# Designing a minibinder against Cas2, mutation by mutation

The target was Cas2 from Methanomicrobiales, a CRISPR-associated endoribonuclease. Its site was a face of β-strands and neighbouring loops, and the binder was a helical protein of 87 residues.

Target sequence: MYVIIVYDINVDRVSKVCNFLRRYLTRVQNSVFEGEITDKQYAEIEYGLKHIIKKDEDSIRWYSFRMQDQVKVSSLGVEKADLCNII

Starting binder: MKFLIELVEEAKKIKAKQARALLFAIIRLAMREARDFPELRRRLRKLEKKLRRVPPGDAAGVKEVRRELLEIVREIDREKRERARRS

Structure prediction before any mutation:
Amino acid sequence: MYVIIVYDINVDRVSKVCNFLRRYLTRVQNSVFEGEITDKQYAEIEYGLKHIIKKDEDSIRWYSFRMQDQVKVSSLGVEKADLCNII
Amino acid sequence: MKFLIELVEEAKKIKAKQARALLFAIIRLAMREARDFPELRRRLRKLEKKLRRVPPGDAAGVKEVRRELLEIVREIDREKRERARRS
């Protein structure tokens, strides 16, 4: 599957997140990683990110898909403006 | 090609800074899908340069680029379908 990860991580943890993600993915731009991964690697990435971030300070959102399929949207942490209505 | 359209639509749902980052990734993927269409690749390169000039917090500028990208992505899809019919 292909994944795109966008993030907004506190400076205290951003280097740790980047070093972790670099093991699996390529950094495309500031705050964006992408690449082709397996289902096992997807689970490893999600598990590792959960252990690095602070959910009340950090925000991660990612999109996973195959060429012919729907885009799956996932996230960790707080949402910044306009992502979701709490209603 | 649905995945590109879906990704462009997802960029509406997040903050301008993160949307800007996501749009760079989408342009990169669109360039690969448009490898056989030199005019569309030229338009994508011009759009990428435009996006680089948009400040990270400029929601109006990001929204404009997203709209233009959606148009180009739809044209790539159309051109690929037309080429397939000739085979």
């Amino acid at each position: 599957m292909y994944v795109i990860i966008v993030y907004d991580i506190n400076v205290d943890r951003v280097s740790k997140v980047c070093n972790f993600l670099r093991r699996y993915l390529t950094r495309v731009q500031n705050s964006v990683f992408e690449g082709e991964i397996t289902d096992k690697q997807y689970a490893e990435i999600e598990y590792g990110l959960k252990h690095i971030i602070k959910k009340d300070e950090d925000s991660i959102r990612w999109y996973s898909f195959r060429m012919q399929d729907q885009v799956k949207v996932s996230s960790l942490g707080v949402e910044k403006a306009d992502l979701c209505n709490i209603i | 090609m649905k995945f590109l359209i879906e990704l462009v639509e997802e960029a509406k749902k997040i903050k301008a800074k993160q949307a800007r980052a996501l749009l760079f990734a989408i342009i990169r993927l669109a360039m690969r899908e448009a490898r056989d269409f030199p005019e569309l690749r030229r338009r994508l390169r011009k759009l990428e340069k435009k996006l680089r000039r948009v400040p990270p917090g400029d929601a109006a500028g990001v929204k404009e680029v997203r709209r233009e990208l959606l148009e180009i992505v739809r044209e790539i899809d159309r051109e690929k379908r037309e080429r397939a019919r000739r085979s």

All structures and binding effects here were computational predictions, with no experimental measurements behind them. Each step was built on the running best and compared with it. Residues belong to the binder unless assigned to the target.

## Step 1

Phe3 to Tyr, Glu6 to Gln and Arg28 to Lys were together predicted to improve binding, and became the running best. In helix 1, Tyr3 kept an aromatic ring against target Phe65 and Met67, and Gln6 kept the hydrogen bond to the backbone of target Val71. In helix 2, Lys28 preserved the salt bridge to target Glu34 and added packing against it. Glu10 lost its salt bridge to target Arg61, so the contacts did not clearly explain the gain.

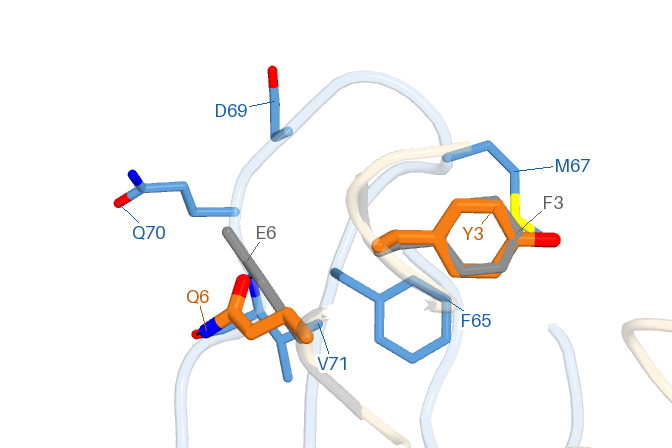
Phe3 to Tyr and Glu6 to Gln near target Phe65, Met67 and Val71, with old side chains gray, new ones orange and target residues blue. Here and below, any dashes link polar atoms that lie close in one sampled model; only those that persist from model to model count as bonds in the text.

## Step 2

With Lys12 to Gly and Gln18 to Met, predicted affinity was higher, and both were carried forward. Gln18, in helix 2, had only brushed target Val6, Tyr7, Asp8 and Ser59, whereas Met18 settled against them. Nearby, Leu22 gained contact with target Val6 and Ala21 with target Ser31. Position 12 remained marginal, so the flexible, nonpolar methionine was the likelier contributor, though it was not tested alone.

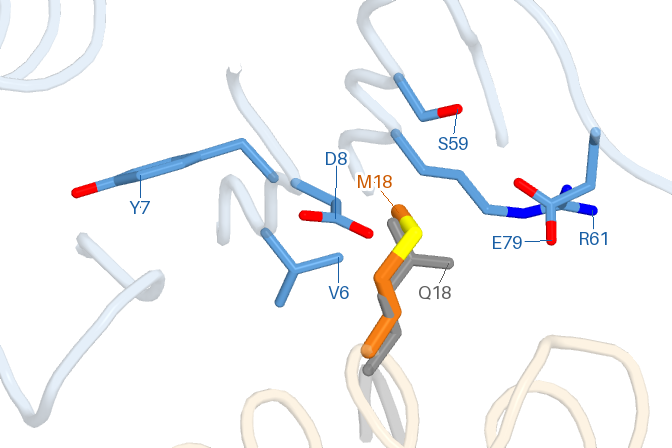
Gln18 to Met beside target Val6, Tyr7, Asp8 and Ser59.

## Step 3

Ala16 to Gly with Phe24 to Leu lowered predicted affinity, and the pair was dropped. Position 16 had no steady target contact either way, and Leu24 still lay against target Gln29. Glycine may have loosened helix 2, or leucine may have covered the glutamine less well than a flat ring.

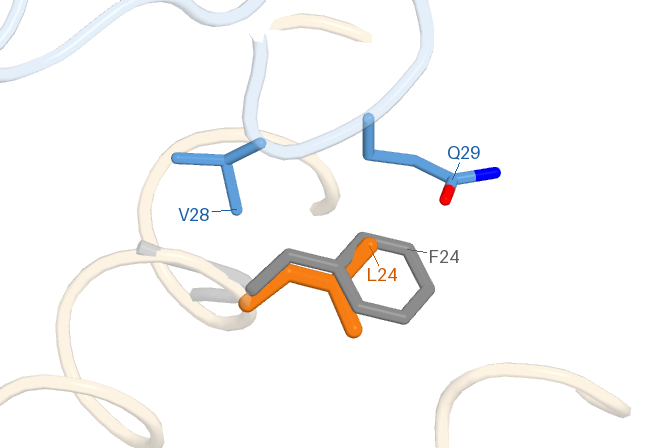
Phe24 to Leu beside target Val28 and Gln29.

## Step 4

Gln6 to His, Gly12 to His and Ala25 to Gly were predicted to impair binding and were not kept. His6 retained the hydrogen bond to target Val71, while His12 made no lasting contact. Ala25 had rested on target Ile4, which glycine only grazed, and Lys28 lost its salt bridge to target Glu34. Removing the methyl group plausibly cost both packing and helix stability.

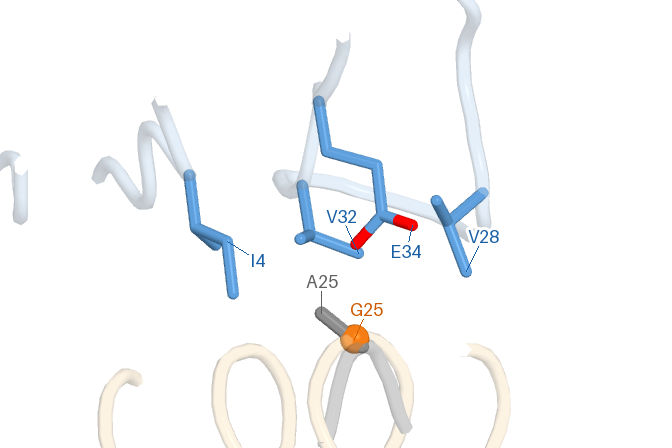
Ala25 to Gly near target Ile4, Val28, Val32 and Glu34.

## Step 5

Predicted affinity was much lower after Leu7 to Met, Ala21 to Tyr and Arg32 to Glu, so the running best stood. Leu7 had nestled among target Ile4, Tyr63, Phe65 and Val71; methionine lost the phenylalanine. Tyr21 added contact with target Asn30, but Met18 slipped off target Ser59 and Leu22 off target Ile4, suggesting that the ring crowded helix 2. Glu32 lost a faint contact with target Tyr2.

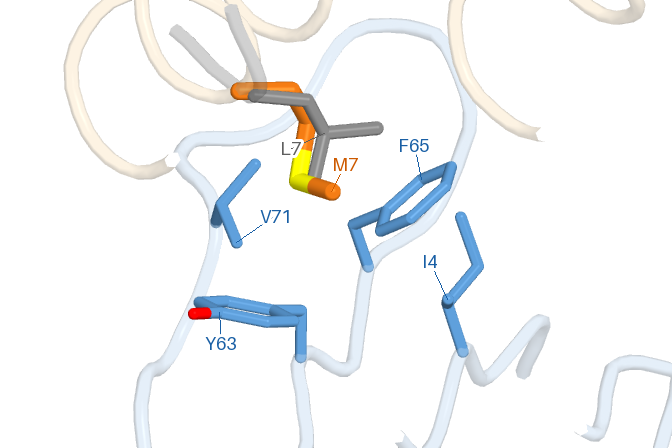
Leu7 to Met among target Ile4, Tyr63, Phe65 and Val71.

## Step 6

Tyr3 to Leu, Leu7 to Met, Ile14 to Leu and Leu29 to Phe were predicted to impair binding severely and were discarded. The binder could no longer be placed reliably, leaving no new contacts to read. The original residues had met target Phe65 and Met67 (Tyr3), the patch around target Ile4 (Leu7), target Arg61 (Ile14) and target Tyr2 (Leu29). All stayed hydrophobic, which suggested that shape mattered as well.

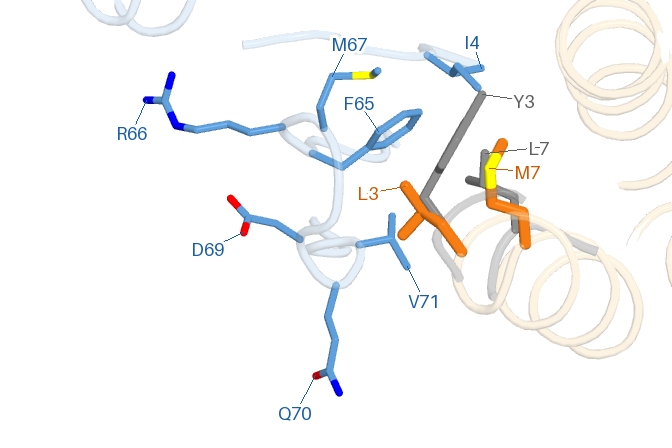
Tyr3 to Leu and Leu7 to Met near target Ile4, Phe65, Met67 and Val71.

## Step 7

Met18 to Tyr and Arg66 to Met gave lower predicted affinity and were set aside. Tyr18 hydrogen-bonded to target Asp8 but gave up target Tyr7 and Ser59, and Lys17 lost its salt bridge to the same aspartate. The rigid ring may have fitted less well than methionine. Met66, in helix 4, gained packing against target Ile87 without rescuing the pair.

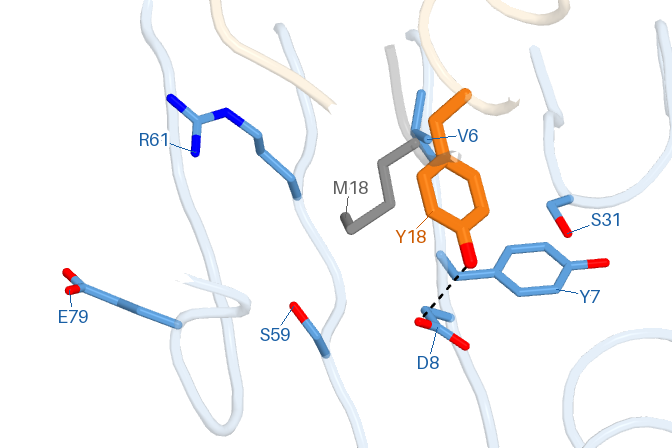
Met18 to Tyr near target Val6, Tyr7, Asp8, Ser31 and Ser59.

## Step 8

Gln6 to Ser, Lys28 to Arg and Arg52 to Glu left predicted affinity about the same, and the running best was retained. Ser6 touched target Val71 without the hydrogen bond, which therefore seemed dispensable. Arg28 paired with target Glu34 as lysine had, so either positive side chain appeared to serve. Glu52, in helix 3, lost only a glancing contact with target Gln29.

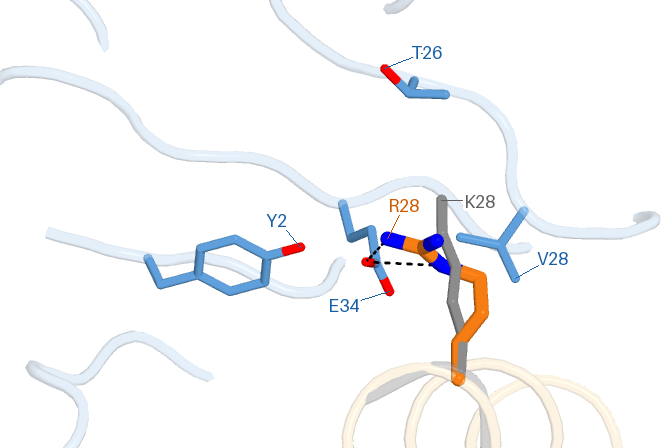
Lys28 to Arg beside target Val28 and Glu34.

## Step 9

Combining Met18 to Gln with Leu22 to Ala sharply reduced predicted affinity, and neither was kept. Gln18 offered a hydrogen bond to target Ser59 in place of methionine's broad packing. Leu22 had covered target Ile4, Val6 and Tyr63, whereas alanine scarcely reached the valine. The pair probably left the hydrophobic centre of the site underfilled.

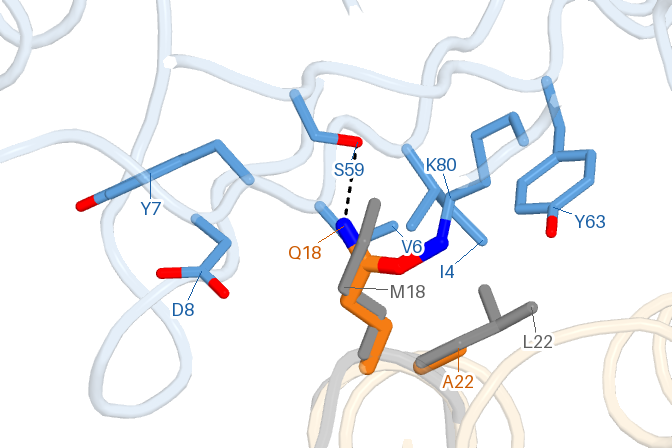
Met18 to Gln and Leu22 to Ala near target Ile4, Val6, Ser59 and Tyr63.

## Step 10

Tyr3 to Met, Gln6 to Val, Glu10 to Tyr and Lys13 to Val were predicted to impair binding greatly and were rejected. No dependable binding arrangement emerged. Tyr3, Gln6 and Glu10 had lined the side of helix 1 facing target Phe65, Val71 and Tyr63, while Lys13 had skimmed target Leu83. Valines suit helices poorly and may have compounded the reshaping of this face.

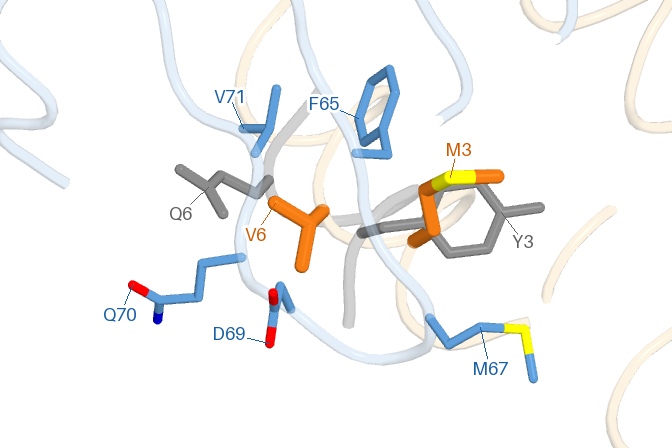
Tyr3 to Met and Gln6 to Val near target Phe65, Met67 and Val71.

## Step 11

Predicted affinity fell steeply with Glu10 to Gln, Ile14 to Val, Lys15 to His and Phe24 to Ile, and the set was dropped. Gln10 still met target Tyr63 and Val73, Val14 target Arg61, and Ile24 target Gln29. In the loop after helix 1, His15 replaced a salt bridge to target Asp8 with a hydrogen bond. These modest differences did not explain so large a loss.

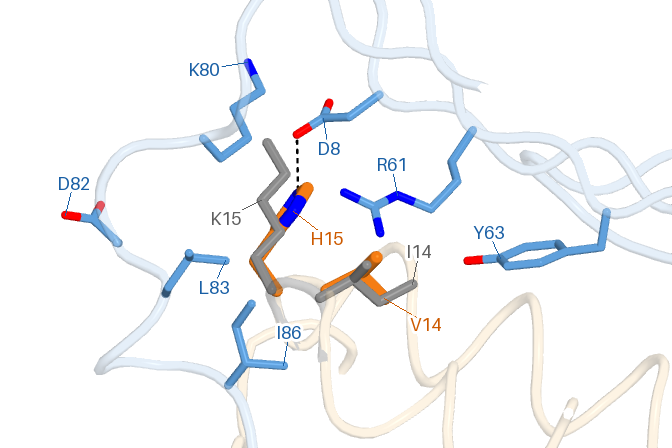
Lys15 to His and Ile14 to Val near target Asp8, Arg61 and Lys80.

## Step 12

Ile5 to His, Glu48 to Arg, Arg52 to Leu and Lys63 to Arg were predicted to improve binding and formed the new running best. Lys63, in helix 4, had made no steady contact, but arginine reached the target's terminal Ile87. Ala21 also gained target Val6. His5 stayed off the interface, and Arg48 and Leu52 only brushed target Gln29. The added packing may have helped, but no single mutation could be credited.

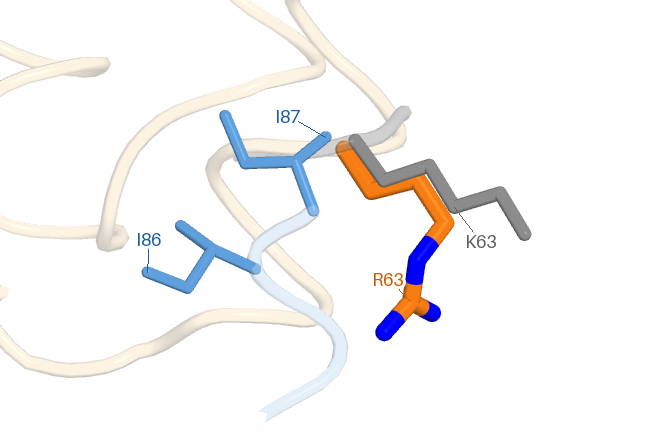
Lys63 to Arg beside target Ile86 and Ile87.

## Step 13

Ala21 to Glu, Phe24 to Leu, Arg48 to Ala and Arg63 to Tyr lowered predicted affinity and were not adopted. Glu21 traded snug contact with target Val6, Ser31 and Val32 for hydrogen bonding to the backbone of target Asn30 and Ser31. The binder shifted, pulling Leu22 and Ala25 off target Ile4, so position 21 again seemed short of room. Leu24 kept target Gln29, Ala48 lost it, and the binder's Tyr63 met target Cys84 instead of Ile87.

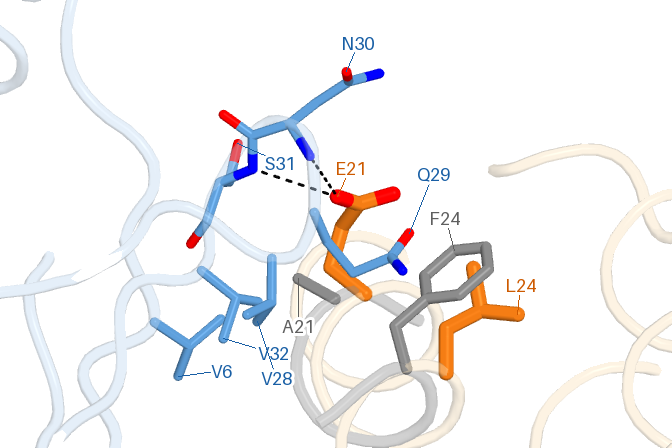
Ala21 to Glu and Phe24 to Leu near target Val6, Gln29, Asn30 and Ser31.

## Step 14

Gln6 to Ala, Lys15 to Thr, Met18 to Leu and Arg74 to Glu made little difference to predicted affinity, so the running best stayed. Leu18 still covered target Val6 and Tyr7, suggesting that another aliphatic residue could serve there. Thr15 touched target Lys80 and gave up the salt bridge to target Asp8, apparently at little cost. Ala6 kept contact with target Val71, and position 74 remained off the interface.

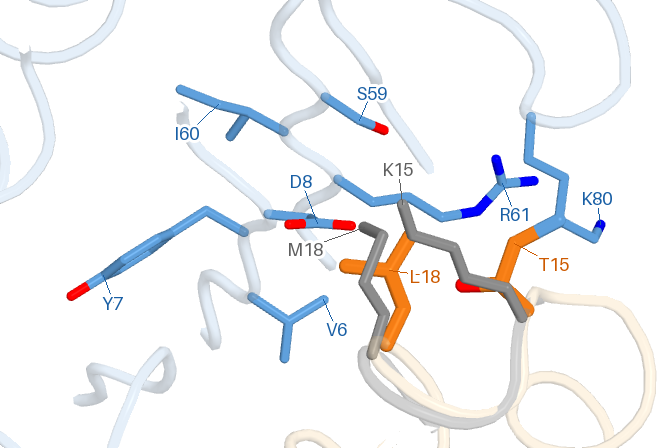
Met18 to Leu and Lys15 to Thr near target Val6, Tyr7, Asp8 and Lys80.

## Step 15

For Gln6 to Leu, Glu10 to Val, Ile14 to Trp and Ala16 to Leu, predicted affinity was far lower, and all were discarded. The binder's position became too uncertain to assign contacts. Valine could not have kept Glu10's salt bridge to target Arg61, present in the running best, and tryptophan added bulk where Ile14 met that arginine. Either might have mattered, as might the new leucines.

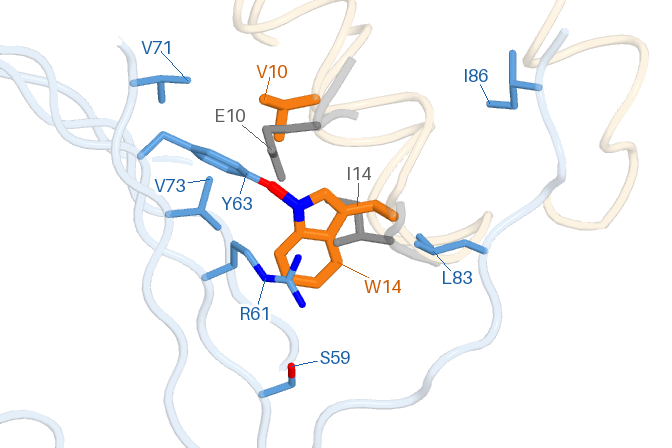
Ile14 to Trp and Glu10 to Val near target Arg61, Tyr63 and Val73.

## Step 16

Gln6 to Phe and Arg48 to Gln left predicted binding essentially unchanged and were not carried forward. Phe6 exchanged the backbone hydrogen bond for packing across target Val71 and Val73, while Leu7, Glu10 and Leu22 each lost some packing. Gains and losses may have cancelled. Gln48 gave up only a faint touch on target Gln29.

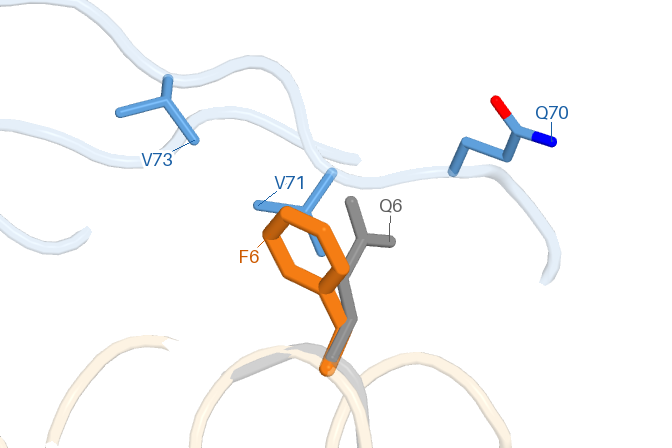
Gln6 to Phe beside target Gln70, Val71 and Val73.

## Step 17

Predicted affinity held roughly level with Arg32 to Glu and Val62 to Ser, leaving the running best in place. Glu32 lost fleeting contacts with target Tyr2 and Met67. Ser62 still touched target Ile87, and new hydrogen bonds to the backbone of target Asn85 and Ile86 brought no evident benefit. This made Glu32 an unlikely main cause of the loss in step 5.

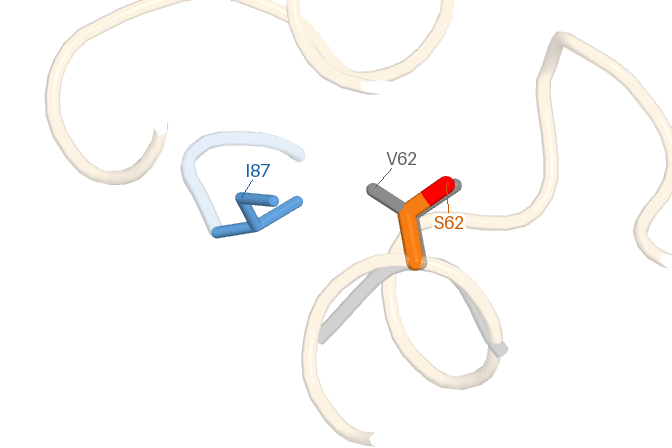
Val62 to Ser beside target Ile87.

## Step 18

Ala16 to Phe, Met18 to Tyr and Ala19 to Leu were predicted to impair binding heavily and were dropped. Tyr18 hydrogen-bonded to target Ser59 but left target Asp8, as did Lys15. Leu19 lost alanine's contact with target Ile87, and Phe16 found no partner. The start of helix 2 seemed unable to accommodate so much bulk.

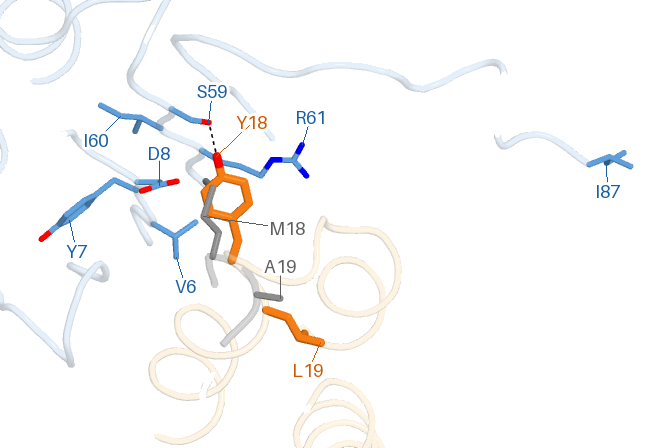
Met18 to Tyr and Ala19 to Leu near target Val6, Asp8, Ser59 and Ile87.

## Step 19

Ile14 to Trp, Leu29 to Val and Arg48 to His gave much lower predicted affinity and were not kept. Trp14 spread beyond target Arg61 to target Val6 and Leu83 and hydrogen-bonded to target Tyr63, but Lys15 lost target Asp8 and Glu10 lost target Val73. The ring may have distorted the loop. Val29 still touched target Tyr2, though valine may have weakened the helix, and His48 made no steady contact.

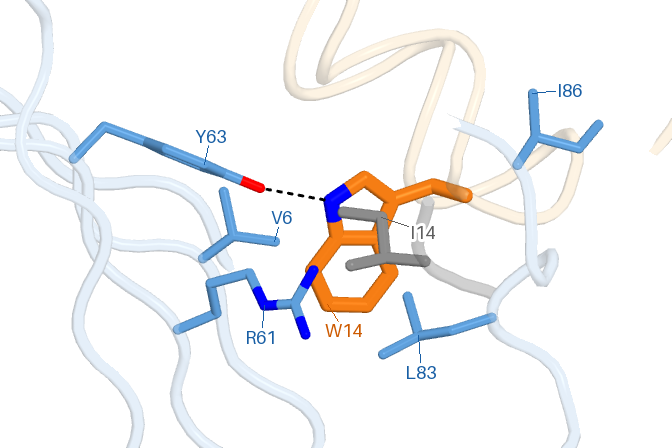
Ile14 to Trp among target Val6, Arg61, Tyr63 and Leu83.

## What this target wants

The best design came from step 12 and carried the mutations of steps 1, 2 and 12. Its predicted affinity was far higher than the starting binder's, with a confidently modelled interface.

Final binder: MKYLHQLVEEAGKIKAKMARALLFAIIKLAMREARDFPELRRRLRKLRKKLLRVPPGDAAGVREVRRELLEIVREIDREKRERARRS

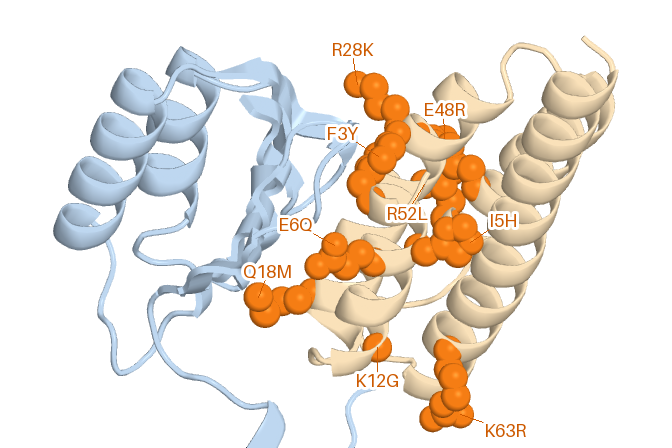
The final complex, with the target pale blue, the binder pale orange and side chains that differ from the start as orange spheres.

The predictions favored hydrophobic coverage of the target's strands: an aromatic at position 3 against target Phe65 and Met67, Leu7 and Leu22 around target Ile4 and Tyr63, and methionine or leucine at 18 against target Val6 and Tyr7. Alanine suited positions 21 and 25. Glu10, Ile14, Phe24 and Leu29 looked worth keeping, since every set that changed them fared worse, although none was tested alone.

Around that centre, the favored designs placed Glu10 by target Arg61, Lys17 by target Asp8, and lysine or arginine at 28 by target Glu34, with Arg63 reaching target Ile87. Positions 6, 15, 32 and 48 tolerated some variation. The predictions argued against shrinking Leu22, putting glycine in helix 2, adding bulk at 14, 18, 19 or 21, and trading close nonpolar packing for extra hydrogen bonds.